A binder for this site faced a mixed chemical problem: it had to satisfy the backbone hydrogen bonds of an exposed strand edge while covering nonpolar patches bordered by charged side chains. The target was a Suppressor of fused-like domain-containing protein from Gammaproteobacteria, and the starting design was a 65-residue minibinder. All structures and binding effects described here were computed, not measured.

Target sequence: MQFSKFESSLYFQLAKIMESECSLRASEYETGIRAGYFVVGSDDDPINLVFSFPLKNDDCYFTFTDGDVSEITKEIASIQEFNETKAHLCDGHTVPTKNKYFNDSGWVSHLITIPAIAYEDLPNTLEIDGRTIRLHLVIPLSANEYNVKLKNGYDELLDYFEENQRDIVCFNYA

Starting binder sequence: MLKDLKPVSSVDINFGKLGVSLAQLKVFLMRLFGDEKDPIDKEVAKEADNDPDYQKGKKEMKKVF

The predicted pose of the binder on its target:
């Protein structure tokens, strides 16, 4: 597996923003979608940034997690695949999941949202190899959180996160 | 509905454990692709050229990038 100029530049920009070490694990899936991850936390609190490589659409889906990176990378790749082949996933959208790893931990859906929810200083876009790439934060939703979004809307879900001090990194939070 | 995707290939790189910094990685990528809006940092490039850890890491980076 070898990276293009575009893919190499995207990884570098994400690593630079996070001030991470020069590490990367990535997979290519049967559909040609690629996704990867790298450590952004400390040795005492190892957190991974998991992200998709844009293919035809200029969208990068990412998340911060302490969960199983193999399973979460696959899920992020599946979100990119959906964006490439079914429908664009924009901020405020949700997409259901039947992934057993997620469902067993109480997650039934994903929220697509802005990077600033994770870190205030994260940009919404990157300029990579002549392309403007939109960054999308992915947050798993419990059934209760999904119902808040459905009944009260996106802005109320964000308020709910703040009120409940939702830890978006903790995979076993639900 | 999200597909249950299966991986067909993977890569695992950790040049940081070899002593390669992000600044050195930038120099490597700028030299490799030759398409720069920013000039290469001459002091970082000189340091990297004399750094045995970077020279070892460079061989591994060429396999991936």
């Amino acid at each position: 597996m070898q990276f293009s100029k575009f893919e190499s530049s995207l990884y570098f920009q994400l690593a630079k923003i996070m001030e991470s070490e020069c590490s990367l694990r990535a997979s290519e899936y049967e559909t040609g979608i690629r996704a990867g991850y790298f450590v952004v936390g400390s040795d005492d609190d190892p957190i991974n940034l998991v992200f998709s490589f844009p293919l035809k659409n200029d969208d990068c889906y990412f998340t911060f997690t302490d969960g199983d990176v193999s399973e979460i990378t696959k899920e992020i790749a599946s979100i990119q695949e959906f964006n490439e082949t079914k429908a664009h996933l924009c901020d405020g959208h949700t997409v259901p999941t039947k992934n057993k790893y997620f469902n067993d931990s109480g997650w039934v859906s994903h929220l697509i949202t802005i990077p600033a929810i994770a870190y205030e200083d994260l940009p919404n876009t990157l300029e990579i190899d002549g392309r403007t790439i939109r960054l999308h934060l992915v947050i798993p939703l419990s059934a209760n959180e999904y119902n808040v979004k459905l009944k009260n809307g996106y802005d109320e879900l964000l308020d709910y996160f703040e009120e409940n001090q939702r830890d978006i990194v903790c995979f076993n939070y639900a | 509905m999200l597909k249950d995707l299966k991986p067909v290939s993977s890569v695992d790189i950790n040049f940081g454990k070899l002593g390669v910094s992000l600044a050195q990685l930038k120099v490597f990528l700028m030299r490799l692709f030759g398409d720069e809006k920013d000039p290469i940092d001459k002091e970082v490039a000189k340091e990297a050229d004399n750094d045995p850890d970077y020279q070892k890491g460079k061989k591994e980076m060429k396999k991936v990038f």

## Candidate 1: D12E, D35E and N50K

Binder D12, in the strand, formed a salt bridge with target R25, while loop residue D35 and second-helix residue N50 made no lasting target contact. With D12E, D35E and N50K engineered in, the target was predicted to find the binder a tighter partner, and all three were kept. E12 retained the bridge, E35 formed another with target K5, and K50 stayed out of contact. Glutamate's longer reach may have helped, although this candidate could not apportion credit.

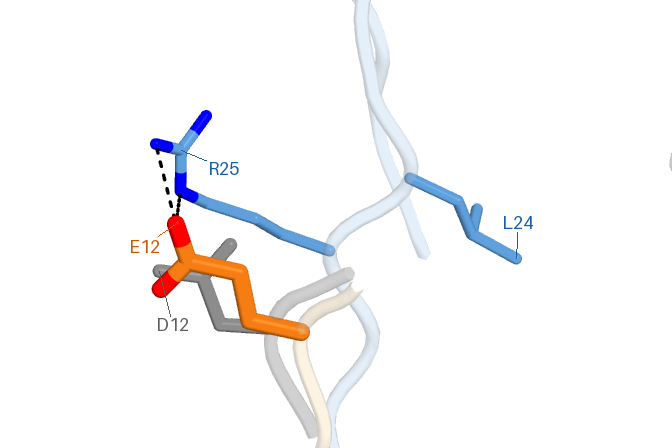
D12E beside target L24 and R25, with the old side chain gray, the new one orange and target residues blue. Here and below, any dashes link polar atoms that lie close in one sampled model; some don't hold up in repeat predictions, and the text doesn't count them.

## Candidate 2: N14D

N14, in the binder's strand, rested against target S23. Edited by N14D, the binder was expected to bind less strongly than the best design so far. The aspartate only grazed S23, so it may have added a charge with no partner to compensate.

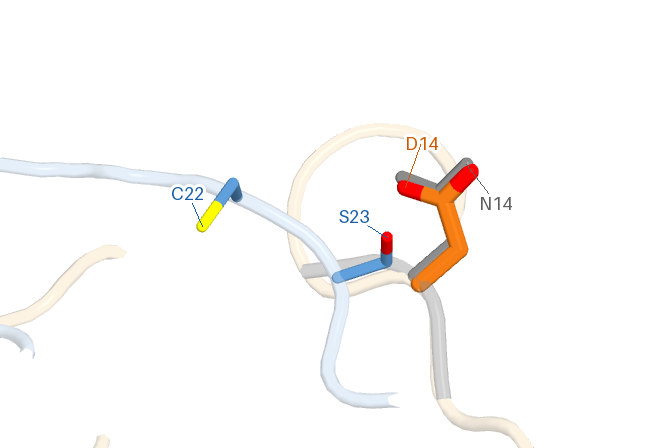
N14D beside target C22 and S23.

## Candidate 3: L5Q

L5, in the binder's opening loop, lay against target Y29, A77 and S78. The L5Q variant was predicted to perform like the best design so far and was not retained. Glutamine preserved those contacts and hydrogen-bonded to target T31, but binder D4 lost its salt bridge to target K74. Gains and losses perhaps cancelled.

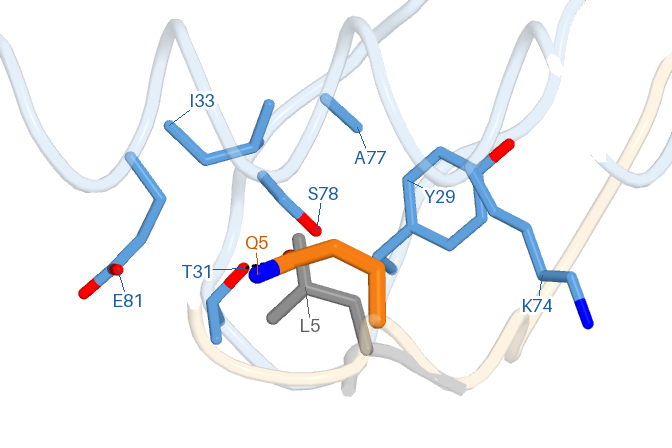
L5Q among target Y29, T31, A77 and S78.

## Candidate 4: M30A

M30, in the binder's first helix, had no persistent contact with the target. M30A was modelled as an affinity-reducing change. Alanine made no contact either, but binder F15 lost touch with target S23, and binder G16 lost its backbone hydrogen bond to target C22. Methionine may have supported that loop from within the fold.

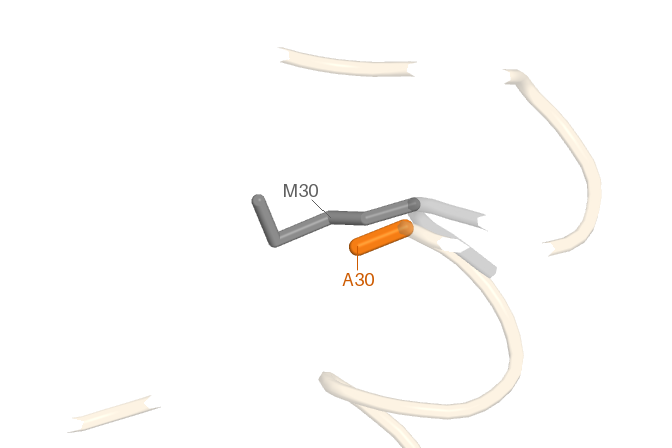
M30A, with no target residue near enough to be drawn.

## Candidate 5: E12D

Binder E12 lay along target R25 and paired with its charge. When E12D restored the original residue, the predicted complex was weaker. Aspartate still touched R25 but lacked the salt bridge it had made in the starting design. This reversal supported a contribution from D12E in the first candidate, perhaps because the extra methylene made ion pairing easier.

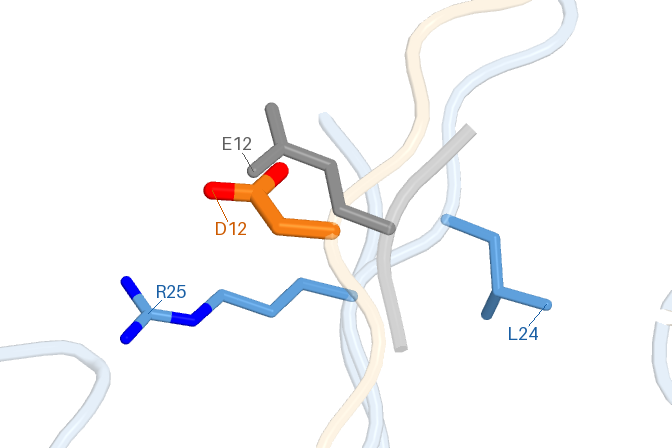
E12D beside target L24 and R25.

## Candidate 6: F65L

The binder's terminal F65 nestled against target F3, S8 and Y11. The prediction classed F65L as strongly affinity-reducing. Leucine reached only F3, and binder K62 lost its backbone hydrogen bond to target Q2. A broad, flat ring probably filled this aromatic patch better than a smaller, branched side chain.

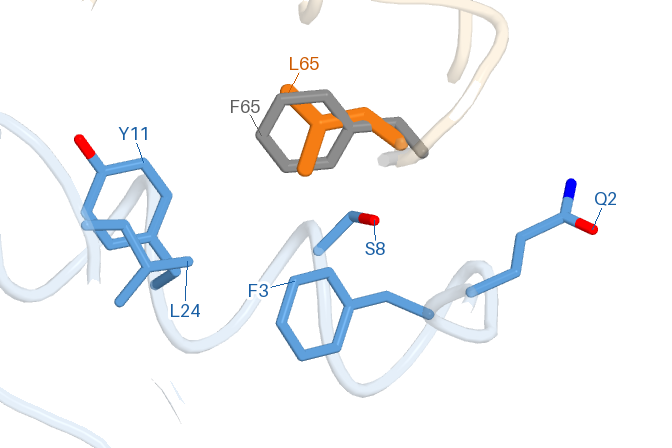
F65L among target F3, S8, Y11 and L24.

## Candidate 7: L2F, E12M and I13V

Binder L2 occupied a largely nonpolar patch formed by target S78, I79, F82 and V95. In the strand, E12 paired with target R25, and I13 shared a backbone hydrogen bond with target L24. With L2F, E12M and I13V, the target was expected to find the binder a far looser partner. F2 added contact with target E75, V13 kept the backbone bond, and M12 touched R25 without a salt bridge. Losing that charge pair was a plausible cost, but the substitutions were not separated.

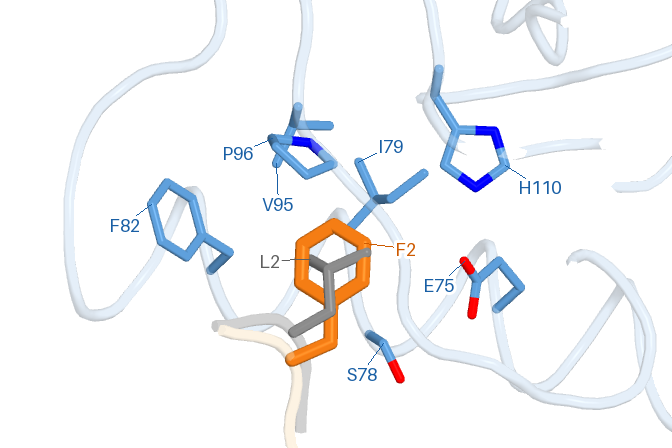
L2F among target E75, S78, I79, F82 and V95.

## Candidate 8: L22Y and F65Y

L22, in the binder's first helix, contacted target F12, A15 and the stretch from E19 to E21, while F65 met target F3, S8 and Y11. Carrying L22Y and F65Y, the binder was predicted to bind far less strongly. No reliable bound arrangement emerged, so the new contacts could not be read. Added bulk or a buried hydroxyl might have been responsible, at either position.

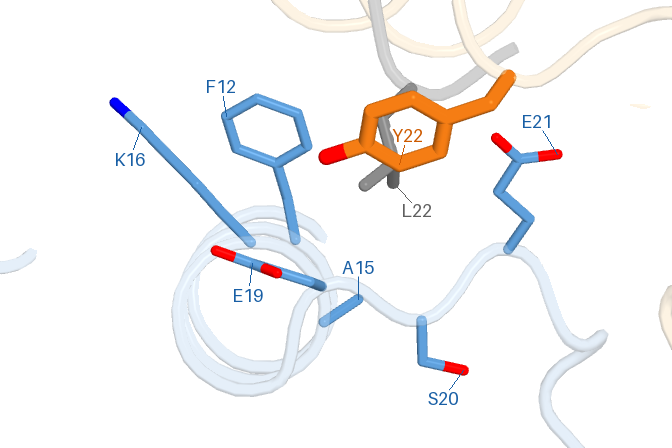
L22Y beside target F12, A15, E19 and E21.

## Candidate 9: N14D and K37L

Binder N14 touched target S23, whereas loop residue K37 had no regular partner on the target. With N14D and K37L, the binder outperformed the best design so far in the prediction, and both were carried forward. D14 brushed target C22 and S23, and L37 remained out of contact. Since N14D alone had been unfavorable, the gain presumably came from K37L or the combination. The contacts did not explain it.

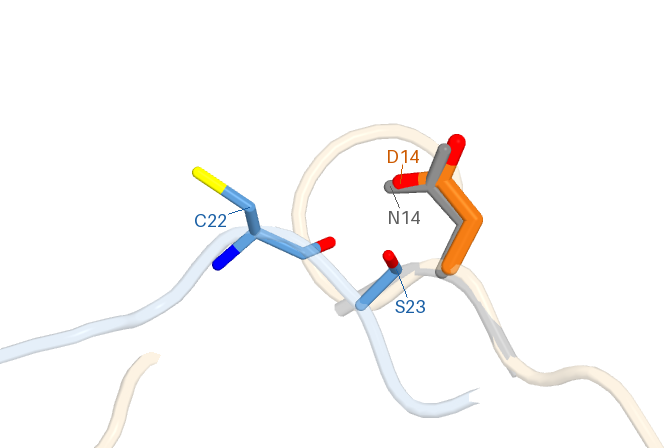
N14D, from the paired substitution, beside target C22 and S23.

## Candidate 10: L22R

Binder L22 now sat against target F12, A15 and E21. L22R was computed to be an affinity-reducing change. Arginine formed a salt bridge with E21 and reached target K16 and E19, but gave up A15. An exposed ion pair apparently did not repay the loss of leucine's nonpolar fit, and the like charge of K16 may have added a penalty.

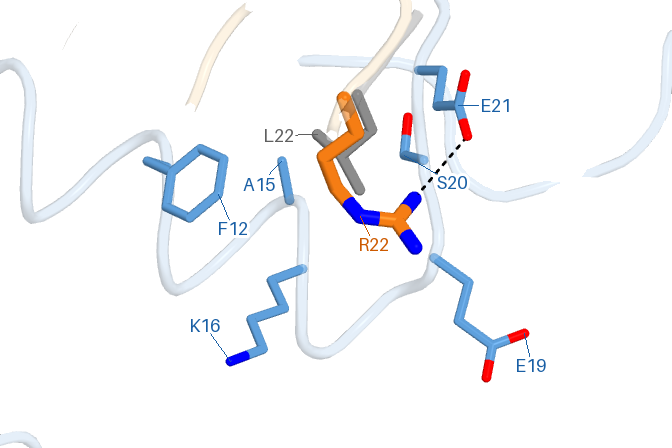
L22R among target F12, A15, K16, E19 and E21.

## Candidate 11: K6G

K6, in the binder's opening loop, hydrogen-bonded to target E30 through its backbone. When K6G was introduced, the modelled complex was about as tight, and lysine was kept. Glycine made the same bonds, which suggested that the side chain mattered little.

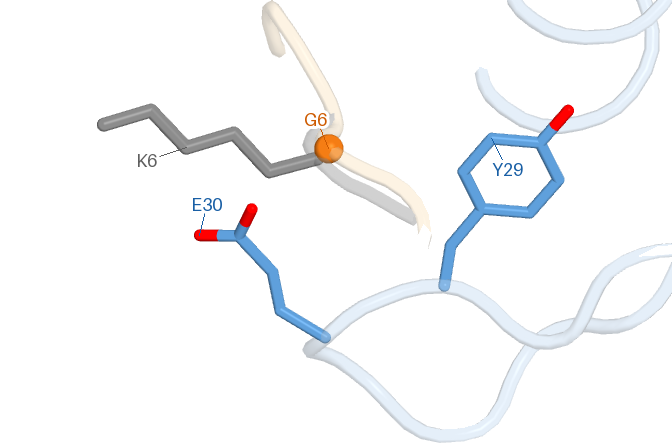
K6G beside target Y29 and E30.

## Candidate 12: D4I and S10R

Binder loop residue D4 formed a salt bridge with target K74, and strand residue S10 skimmed target M1, A26 and S27. The pair D4I and S10R was classed as affinity-neutral by the prediction and was not adopted. I4 exchanged the bridge for contact with target N99, while R10 settled against S27. Either the bridge contributed little or the new contacts offset its loss.

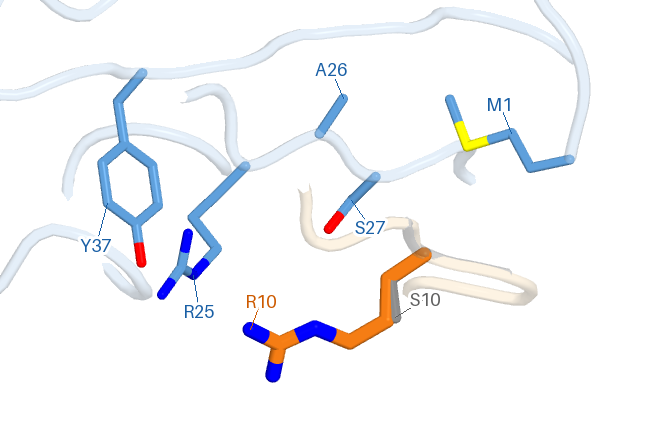
S10R near target M1, R25, A26 and S27.

## Candidate 13: D53N

D53, in the binder's third helix, did not consistently reach the target. With D53N, the target was predicted to find the binder a tighter partner, and this became the best design so far. Asparagine also stayed clear, so contacts offered no explanation. Removing a negative charge might have suited the binder's fold or eased long-range repulsion from the acidic target.

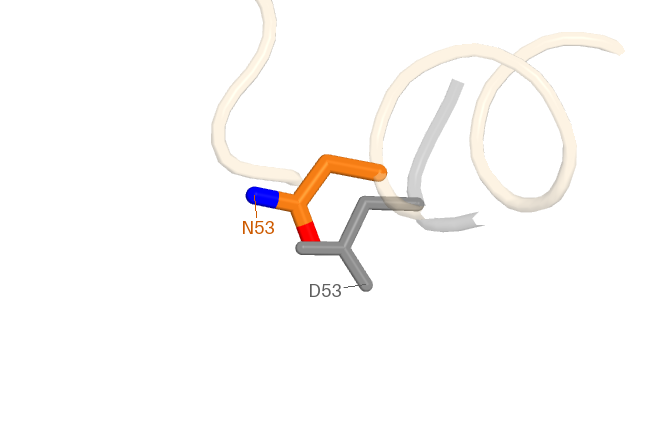
D53N, with no target residue near enough to be drawn.

## Candidate 14: L25M and K26L

L25 and K26, in the binder's first helix, both leaned on target F12. Edited by L25M and K26L, the binder was expected to bind much less strongly. Both replacements still touched F12 and L26 reached target K16, but binder L22 lost its backbone hydrogen bond to target E21. The helix may have shifted, although these modest contact changes hardly explained so large a decline.

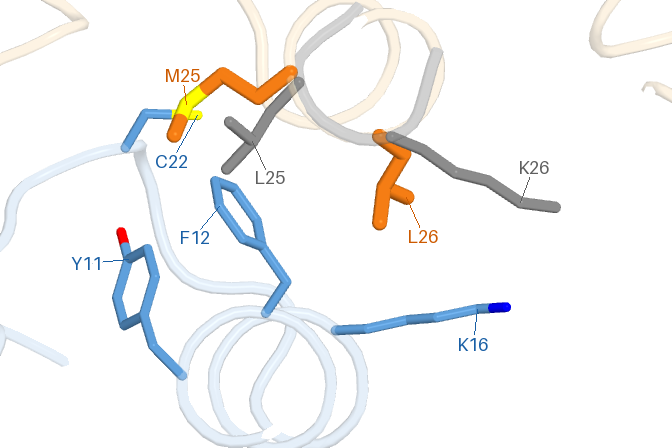
L25M and K26L near target Y11, F12, K16 and C22.

## Candidate 15: L2R, E12G and F15N

Binder L2 covered the patch around target I79, F82 and V95, and E12 paired with target R25. Binder loop residue F15 touched target Y11 and shared a backbone bond with target C22. With L2R, E12G and F15N, the design underperformed the best design so far in the prediction. R2 left the patch for salt bridges with target E30 and E81, while binder K3 and D4 lost their own bridges. G12 scarcely met R25, and N15 disengaged. Any of these losses could have contributed.

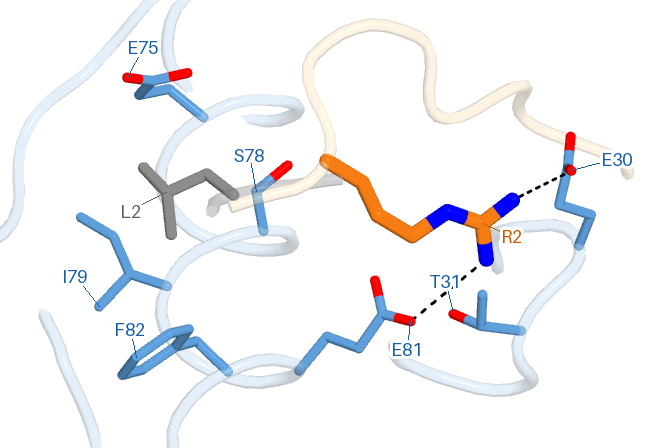
L2R among target E30, S78, I79, E81 and F82.

## Candidate 16: S9D

S9, in the binder's strand, shared a backbone hydrogen bond with target E28. S9D was modelled as an affinity-neutral change and was not kept. Aspartate preserved that bond and added one to the backbone of target M1, a gain perhaps offset by placing an acid near E28.

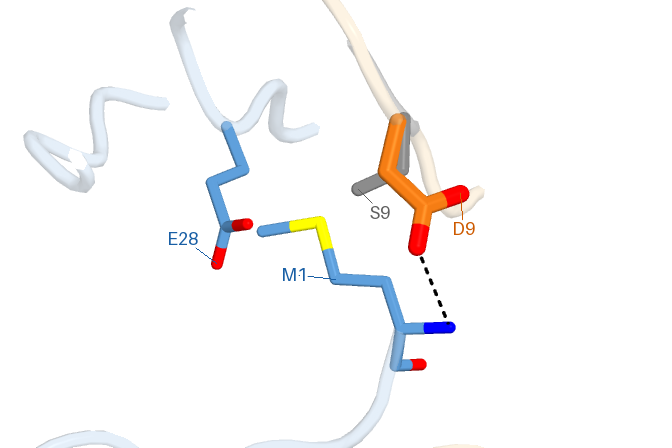
S9D beside target M1 and E28.

## What the predictions favored

The best design overall was candidate 13, which carried D12E, N14D, D35E, K37L, N50K and D53N. It was predicted to bind far better than the starting design, with a confidently modelled interface.

Final binder sequence: MLKDLKPVSSVEIDFGKLGVSLAQLKVFLMRLFGEELDPIDKEVAKEADKDPNYQKGKKEMKKVF

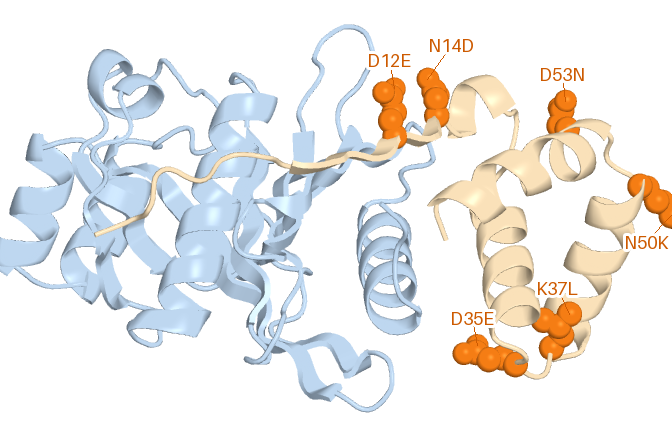
The final complex, with the target pale blue, the binder pale orange and side chains that differed from the start as orange spheres.

The predictions favored a binder whose backbone, from K6 to G16, paired with the target edge at E30, E28, A26, L24 and C22. Side chains at binder positions 6 and 9 tolerated the substitutions tried, as did position 5. Position 12 favored glutamate opposite target R25, and binder E35 supplied an acid for target K5.

Nonpolar contacts flanked this strand. Binder position 65 favored phenylalanine against target F3 and Y11, and position 22 favored leucine against target F12 and A15, with binder L25, K26 and L29 also covering F12. Binder L2 on target I79, F82 and V95, and binder F15 on target Y11, appeared worth preserving, although they were changed only in combinations.

The predictions argued against shrinking binder F65, trading nonpolar fit for exposed salt bridges, shortening or neutralizing E12, and changing L25 and K26 together. Positions without target contact also mattered: methionine at 30, asparagine at 53 and, less directly, leucine at 37 were all favored.